Binder design against a TACK-group RNase P subunit

The target is a protein subunit of RNase P, the enzyme that trims precursor tRNAs, from the TACK group of archaea. The sequence shown may cover only one domain.

Target sequence: MFLFNIIEWTCVNKSRRLQKRIAQERVKTLFLNAINYSSSNPEVSRQQLEIIKRILLKFNIRLAYPYKIFFCRKCKSPLLPGMDSKIRIVNKPKLHVKILCLKCGNAYRKFIV

Starting binder, an 80-residue minibinder: DDFEIKLRGYRAVVLGEPDNFPKFVRSKRELSEKEIEEIKRDAEEVFKKRYGSDYEVRVMGSNEDDEGNVYIAFFVSKKQ

Co-folded model of the target and the binder:
Amino acid sequence: MFLFNIIEWTCVNKSRRLQKRIAQERVKTLFLNAINYSSSNPEVSRQQLEIIKRILLKFNIRLAYPYKIFFCRKCKSPLLPGMDSKIRIVNKPKLHVKILCLKCGNAYRKFIV
Amino acid sequence: DDFEIKLRGYRAVVLGEPDNFPKFVRSKRELSEKEIEEIKRDAEEVFKKRYGSDYEVRVMGSNEDDEGNVYIAFFVSKKQ
């Protein structure tokens, strides 16, 4: 009983920066789970991406590559690459990857430097 | 870091860090399961040589453009 109360008190006193860091680690784990389900059970994979989206919003977390490709830049929907989006390698004007959201039609270009 | 490489003669574009990034391979024709496995093994070797760790490669999906080019999305993750 007393050990439980001590542990709970310590958790409540965590800094917001520490809470955000813990959330970031949870997001990485959830992404690996979503990717593991992407071919075998795409619906579960998309559900995991929806959970990730809620966490990102709650803790104001910005994504980096490669994780950015799993969400549309415009409609914010989960995108499984090649299924919910069409991907092309384009050479002009410079080498880039074009990602088309099949849900809202938005196209995004990521240049390879 | 983002970069371009060749995997079994196919053009591949790599986005992000080696532990968790997709790869996009272009082919002018549909690829067999055997050819896809060869690309995956080649990718595992390239990443092991470049970064010193064992990696697992998974296919996430594929699509075709209007000219018949096939693009395959791979995800590469470090083995634990």

The target's site includes a helical region bearing Ile35, Asn36, Pro66, Tyr67, Ile69 and Phe70, a loop containing Pro81, and strands bearing Lys86, Ile87, Arg88, Ile89, Val97 and Lys110. The binder meets this partly nonpolar, partly basic surface with five strands. All structures and outcomes here are computed, and none is confirmed by experiment. Each trial is compared with the parent, the best design so far, which stays in place unless a variant improves on it.

Trial 1. If we introduce R11I + N63V, the prediction is much looser binding. In the parent, Arg11 lies against target Ile89 and hydrogen-bonds to target Asn91, while Asn63 touches target Lys86 and hydrogen-bonds to the backbone of target Ile87. Neither new side chain can form such bonds, a plausible cost. However, the variant cannot be placed reliably on the target, and the two effects cannot be separated.

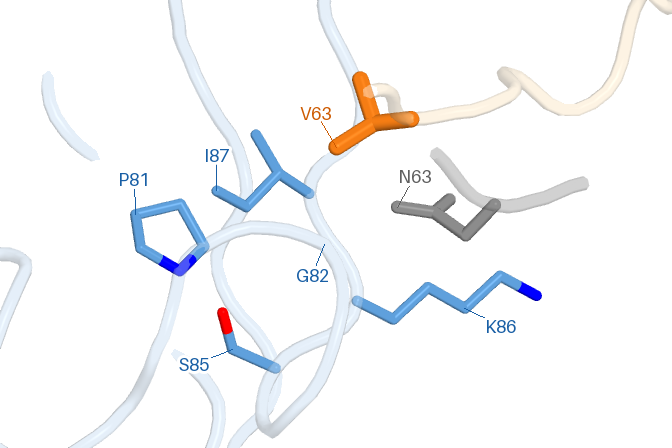
N63V near target Lys86 and Ile87, with the old side chain gray, the new one orange and target residues blue. Here and below, any dashes link polar atoms that lie close in one sampled model; the discussion ignores those that don't recur across predictions.

Trial 2. If the binder takes on R26E, its engagement with the target will likely be severely impaired. Either residue only grazes target Ile89 from strand 3, so local contacts do not explain this. The wider interface shifts: new contacts form with target Ser39, Phe70 and Gly82, while binder Asn20 loses its hydrogen bond to target Tyr67 and binder Phe24 leaves target Ile89.

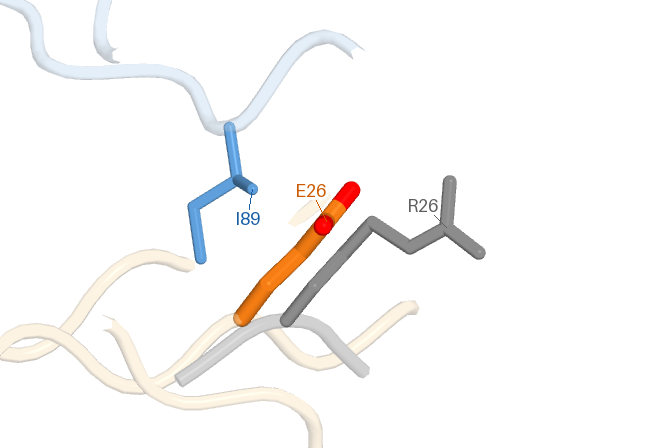
R26E beside target Ile89.

Trial 3. In silico, the R58F + E64N variant's affinity declines relative to the parent. On strand 4, Phe58 gives up arginine's hydrogen bond to target Asn36 and rests against that residue and target Ile35. Binder Phe75 trades target Phe70 for Leu32, and position 64 remains marginal to target Lys86. The bulky ring may disturb nearby packing, but neither substitution is isolated.

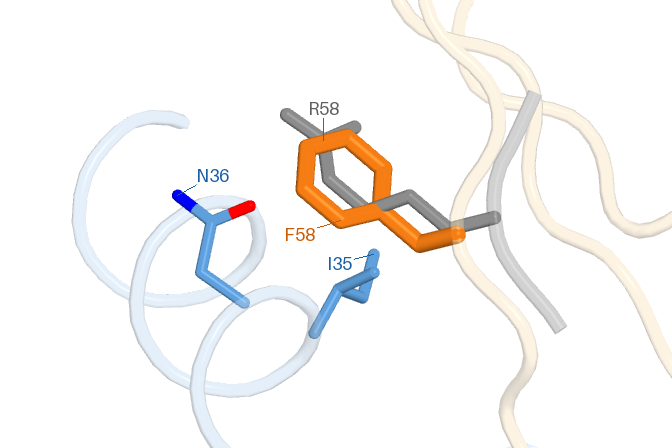
R58F with target Ile35 and Asn36.

Trial 4. With E64V, we expect steady binding. Glu64 only brushes target Lys86, and Val64 has no lasting target contact. The negative charge apparently contributes little, despite the nearby lysine.

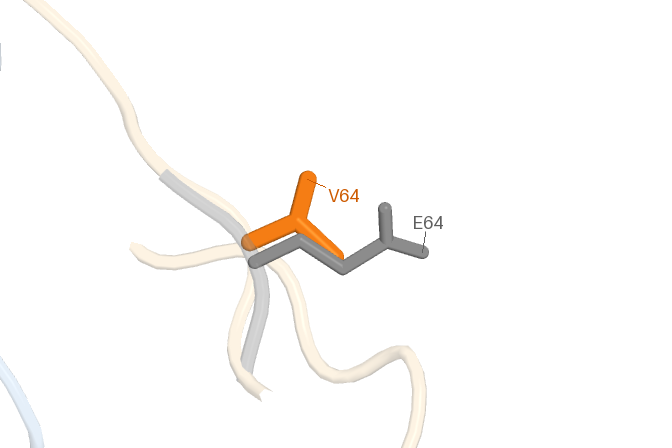
E64V, with no target residue close enough to draw.

Trial 5. If the binder takes on P22I, its engagement will likely be greatly enhanced. Pro22, on strand 3, sits against target Pro66 and Ile69; isoleucine keeps both and also reaches target Pro81. Binder Glu17 now touches and hydrogen-bonds to target Tyr67, and binder Leu15 meets target Tyr65. Isoleucine probably fills this nonpolar patch better, and it suits a strand better than proline, which lacks a backbone NH. This variant becomes the parent.

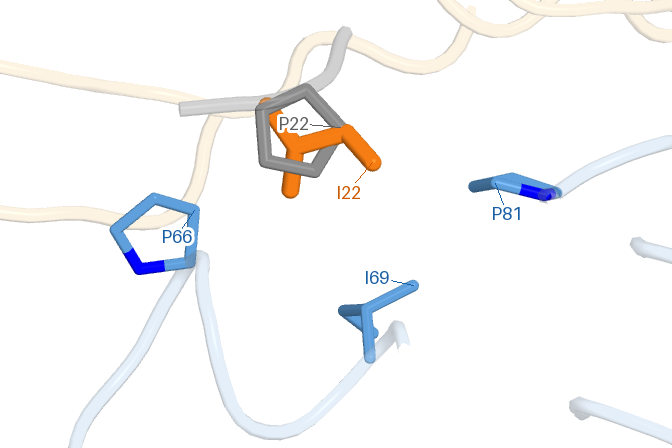
P22I with target Pro66, Ile69 and Pro81.

Trial 6. The S62N variant's computed affinity is on par with the parent's. Ser62, on strand 4, skims target Pro81 and Gly82, whereas Asn62 hydrogen-bonds to that glycine. The bond joins the two backbones without using the new side chain, and it brings no evident benefit.

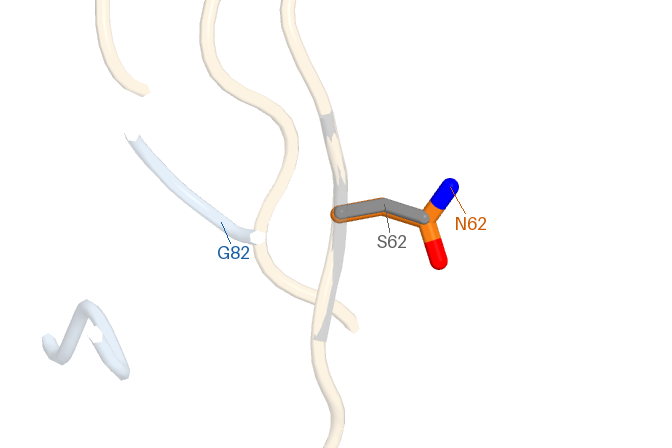
S62N beside target Gly82.

Trial 7. Introducing I22N gives much looser predicted binding. Asn22 still touches target Pro66 and Ile69 but falls short of target Pro81, and binder Glu17 loses its hold on target Tyr67. Added contacts from binder Arg58 and Phe75 do not compensate. A polar amide is probably costly to bury among these nonpolar neighbours.

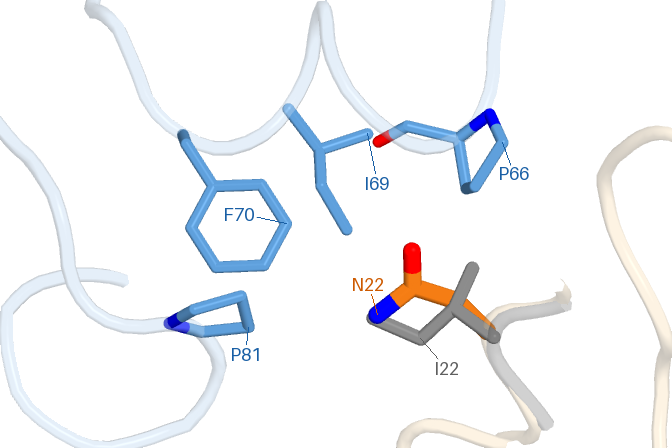
I22N among target Pro66, Ile69, Phe70 and Pro81.

Trial 8. If the binder takes on I5M + R26E, its engagement will likely be enhanced. Position 5, on strand 1, has no stable target contact before or after. Arg26 grazes target Ile89 and Asn91, and Glu26 grazes only the former, so the contacts leave the gain unexplained. R26E alone fared badly on the starting binder, but the parent differs here and I5M is never tested alone, so neither gets the credit. Both pass into the new parent.

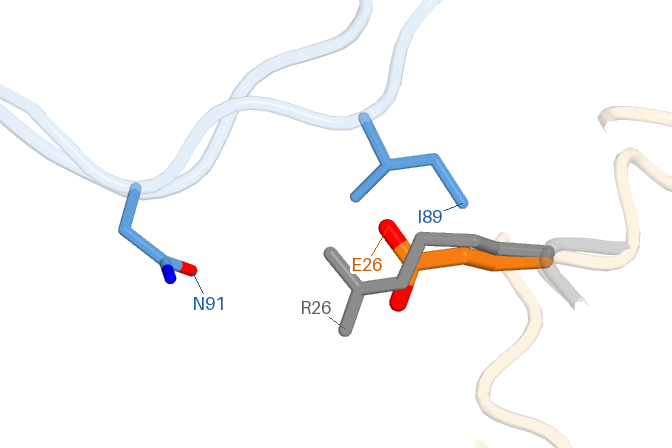
R26E near target Ile89 and Asn91.

Trial 9. In silico, the F24N + D65H variant's affinity falls far below the parent's. Phe24, on strand 3, fits against target Ile69, Ile87 and Val97. Asn24 retains only Ile87, adding a hydrogen bond to its backbone, while binder Asn63 loses its own bond there. His65 gives up the contact that Asp65 makes with target Arg88. Both nonpolar packing and a favorable charge pairing appear to suffer, in unknown proportions.

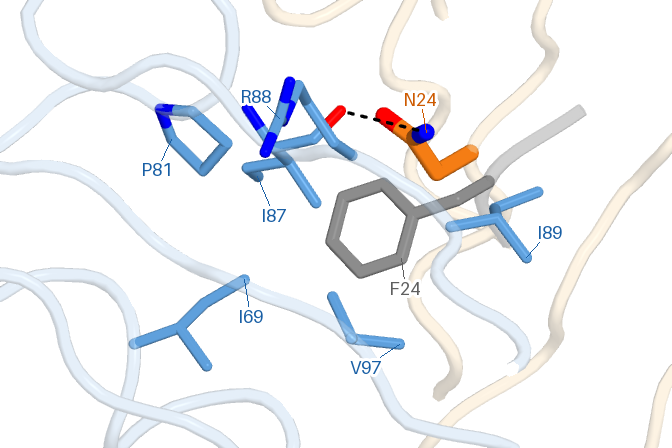
F24N with target Ile69, Ile87, Val97 and neighbouring residues.

Trial 10. If we introduce R58L, the prediction is steady binding. The hydrogen bond from Arg58 to target Asn36 disappears, and leucine leans on target Ile35 instead. Either the bond matters little or the nonpolar contact makes up for it.

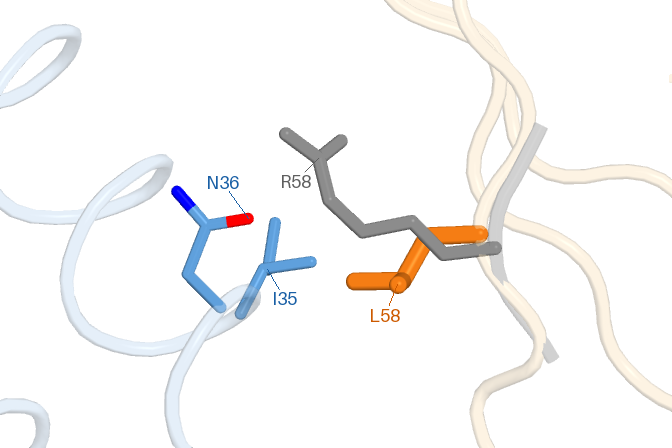
R58L with target Ile35 and Asn36.

Trial 11. With F75I, the binder's engagement will likely be impaired. Phe75, on strand 5, spans target Ile35, Pro66 and Phe70; isoleucine exchanges Pro66 for Phe31. Binder Asp19 gains a salt bridge to target Lys28, but binder Asn20 leaves target Tyr67 and binder Met60 leaves target Pro81. The smaller, branched side chain seems to seat the binder less favorably on the helices.

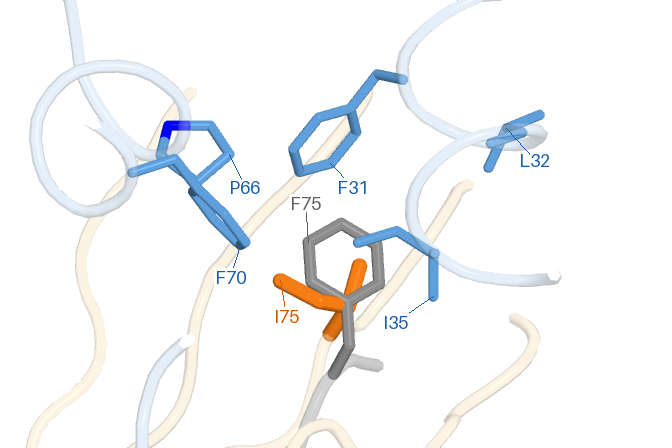
F75I among target Phe31, Leu32, Ile35, Pro66 and Phe70.

Trial 12. The E26D variant's modelled affinity drops sharply relative to the parent. Asp26 makes fuller contact with target Ile89 than Glu26 does, but binder Tyr71 loses its packing there. Binder Asp65 also parts from target Arg88, and the bond from binder Glu17 to target Tyr67 breaks. Since the charge is unchanged, the shorter side chain or aspartate's poor fit to strands may be responsible.

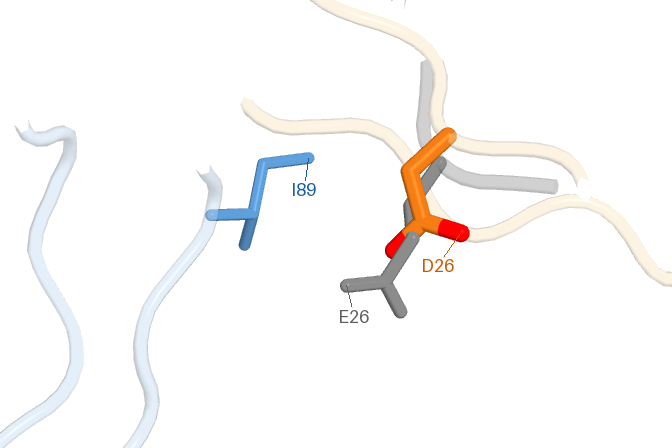
E26D beside target Ile89.

Trial 13. For I22F + E64K, we expect steady binding. Phe22 keeps target Pro66, Ile69 and Pro81 and adds Phe70, while binder Met60 loses target Pro81. Lys64, like the glutamate, hardly meets target Lys86. Unless the substitutions offset each other, the patch accepts a larger nonpolar side chain without rewarding it.

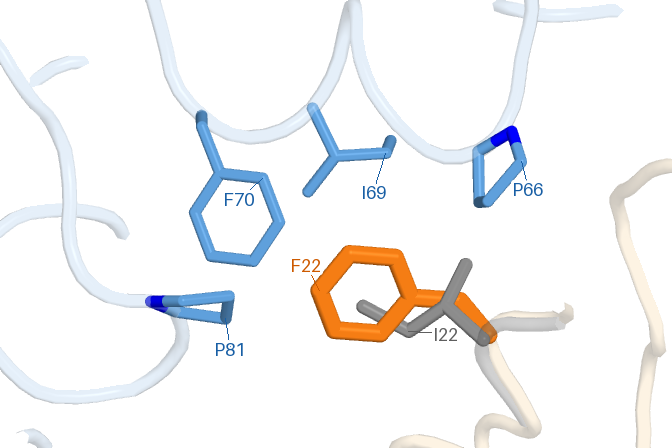
I22F among target Pro66, Ile69, Phe70 and Pro81.

Trial 14. If the binder takes on R58M, its engagement will likely be preserved. Methionine lies along target Ile35 and Asn36 without arginine's hydrogen bond. As with leucine, a nonpolar aliphatic side chain seems an adequate replacement.

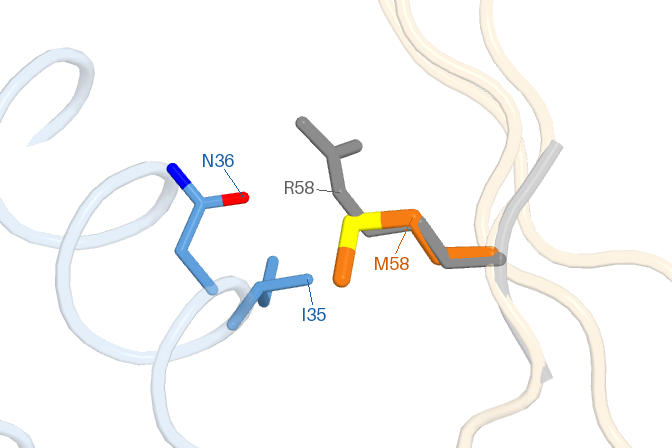
R58M with target Ile35 and Asn36.

Trial 15. In silico, the F24R variant's affinity declines steeply from the parent's. No dependable bound arrangement emerges, so the new contacts are unknown. Arginine would bring a charge to where Phe24 meets target Ile69, Ile87 and Val97. Together with trial 9, this suggests that the position needs nonpolar bulk.

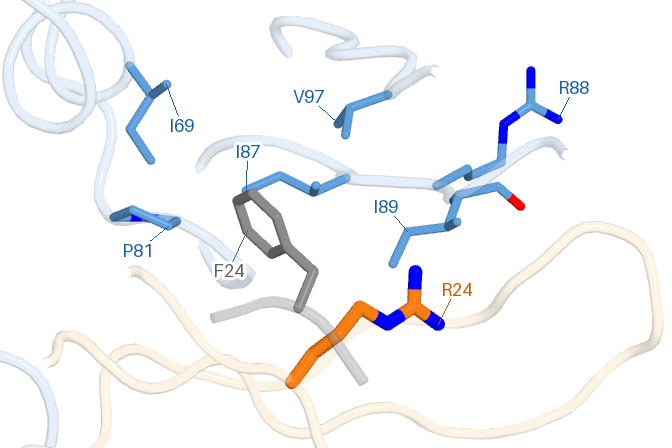
F24R with target Ile69, Ile87, Val97 and neighbouring residues.

Trial 16. Introducing L15A leaves predicted binding steady. Leu15, on strand 2, rests on target Tyr65 and Lys110, which alanine scarcely reaches. Nearby packing adjusts, with binder Val13 trading target Val97 for Leu95 and binder Ile22 losing target Pro81. The lost contacts therefore appear individually modest or replaceable.

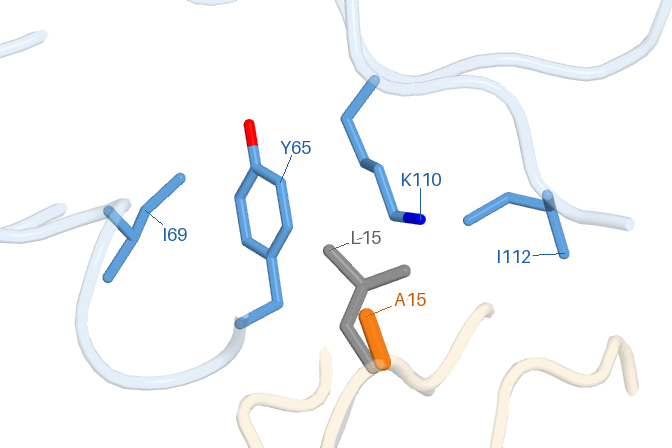
L15A near target Tyr65, Ile69, Lys110 and Ile112.

Trial 17. With Y71D, the binder's engagement will likely be greatly impaired. Tyr71, on strand 5, covers target Ile87, Arg88 and Ile89 and hydrogen-bonds to the backbone of the last. Asp71 forms a salt bridge with target Arg88 and a hydrogen bond to the target Ile87 backbone, but loses Ile89 entirely. These polar gains apparently cannot replace the broad contact of the ring.

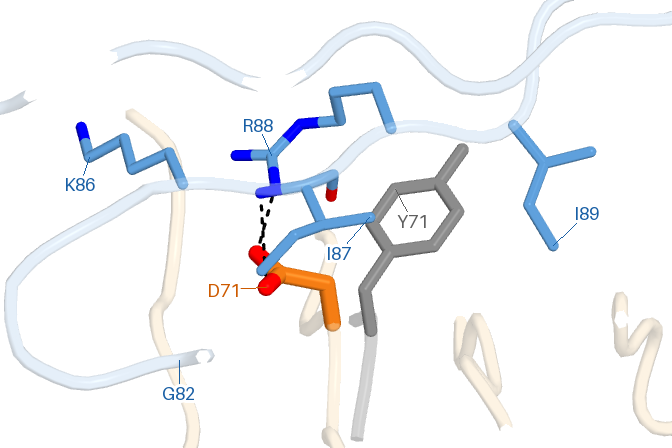
Y71D with target Ile87, Arg88, Ile89 and neighbouring residues.

Trial 18. The E64D variant's computed affinity matches the parent's. Both acids make only glancing contact with target Lys86, consistent with a position that lies at the fringe of the interface.

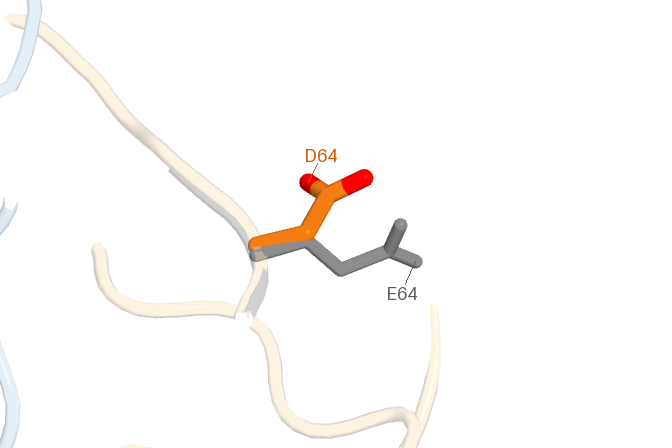
E64D, with no target residue near enough to show.

The best design is the trial 8 variant, carrying I5M + P22I + R26E. It is predicted to bind far better than the starting binder, and its interface is modelled with confidence.

Final sequence: DDFEMKLRGYRAVVLGEPDNFIKFVESKRELSEKEIEEIKRDAEEVFKKRYGSDYEVRVMGSNEDDEGNVYIAFFVSKKQ

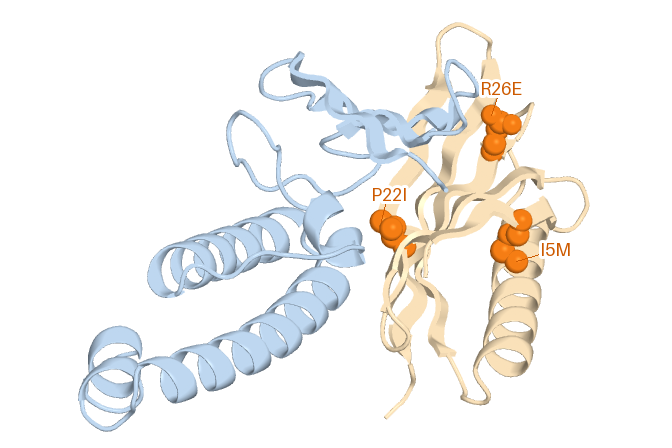
The final complex, with the target pale blue, the binder pale orange and side chains that differ from the start as orange spheres.

The predictions favor a binder that covers the target's nonpolar patches with well-fitted side chains. Binder position 22 wants a sizeable hydrophobic residue against target Pro66, Ile69 and Pro81; isoleucine gives the clearest gain, and phenylalanine appears acceptable. Aromatic residues are favored at three more binder positions: Phe24 against target Ile69, Ile87 and Val97, Tyr71 along target Ile87 to Ile89, and Phe75 against target Ile35, Pro66 and Phe70.

Around this core, the predictions support keeping binder Arg11, Asn63 and Asp65, although each is changed only in a pair. Hydrogen bonds from binder Glu17 and Asn20 to target Tyr67 also look worth preserving, since several poorer variants lose one. Binder positions 15, 58, 62 and 64 tolerate the single substitutions tried, without predicted gain.

The main things to avoid are polar or charged side chains at binder positions 22, 24 and 71, even when they offer a new hydrogen bond or salt bridge, and aspartate at 26. Position 26 is sensitive despite its slight contact, and glutamate there is favored only in the company of Met5 and Ile22.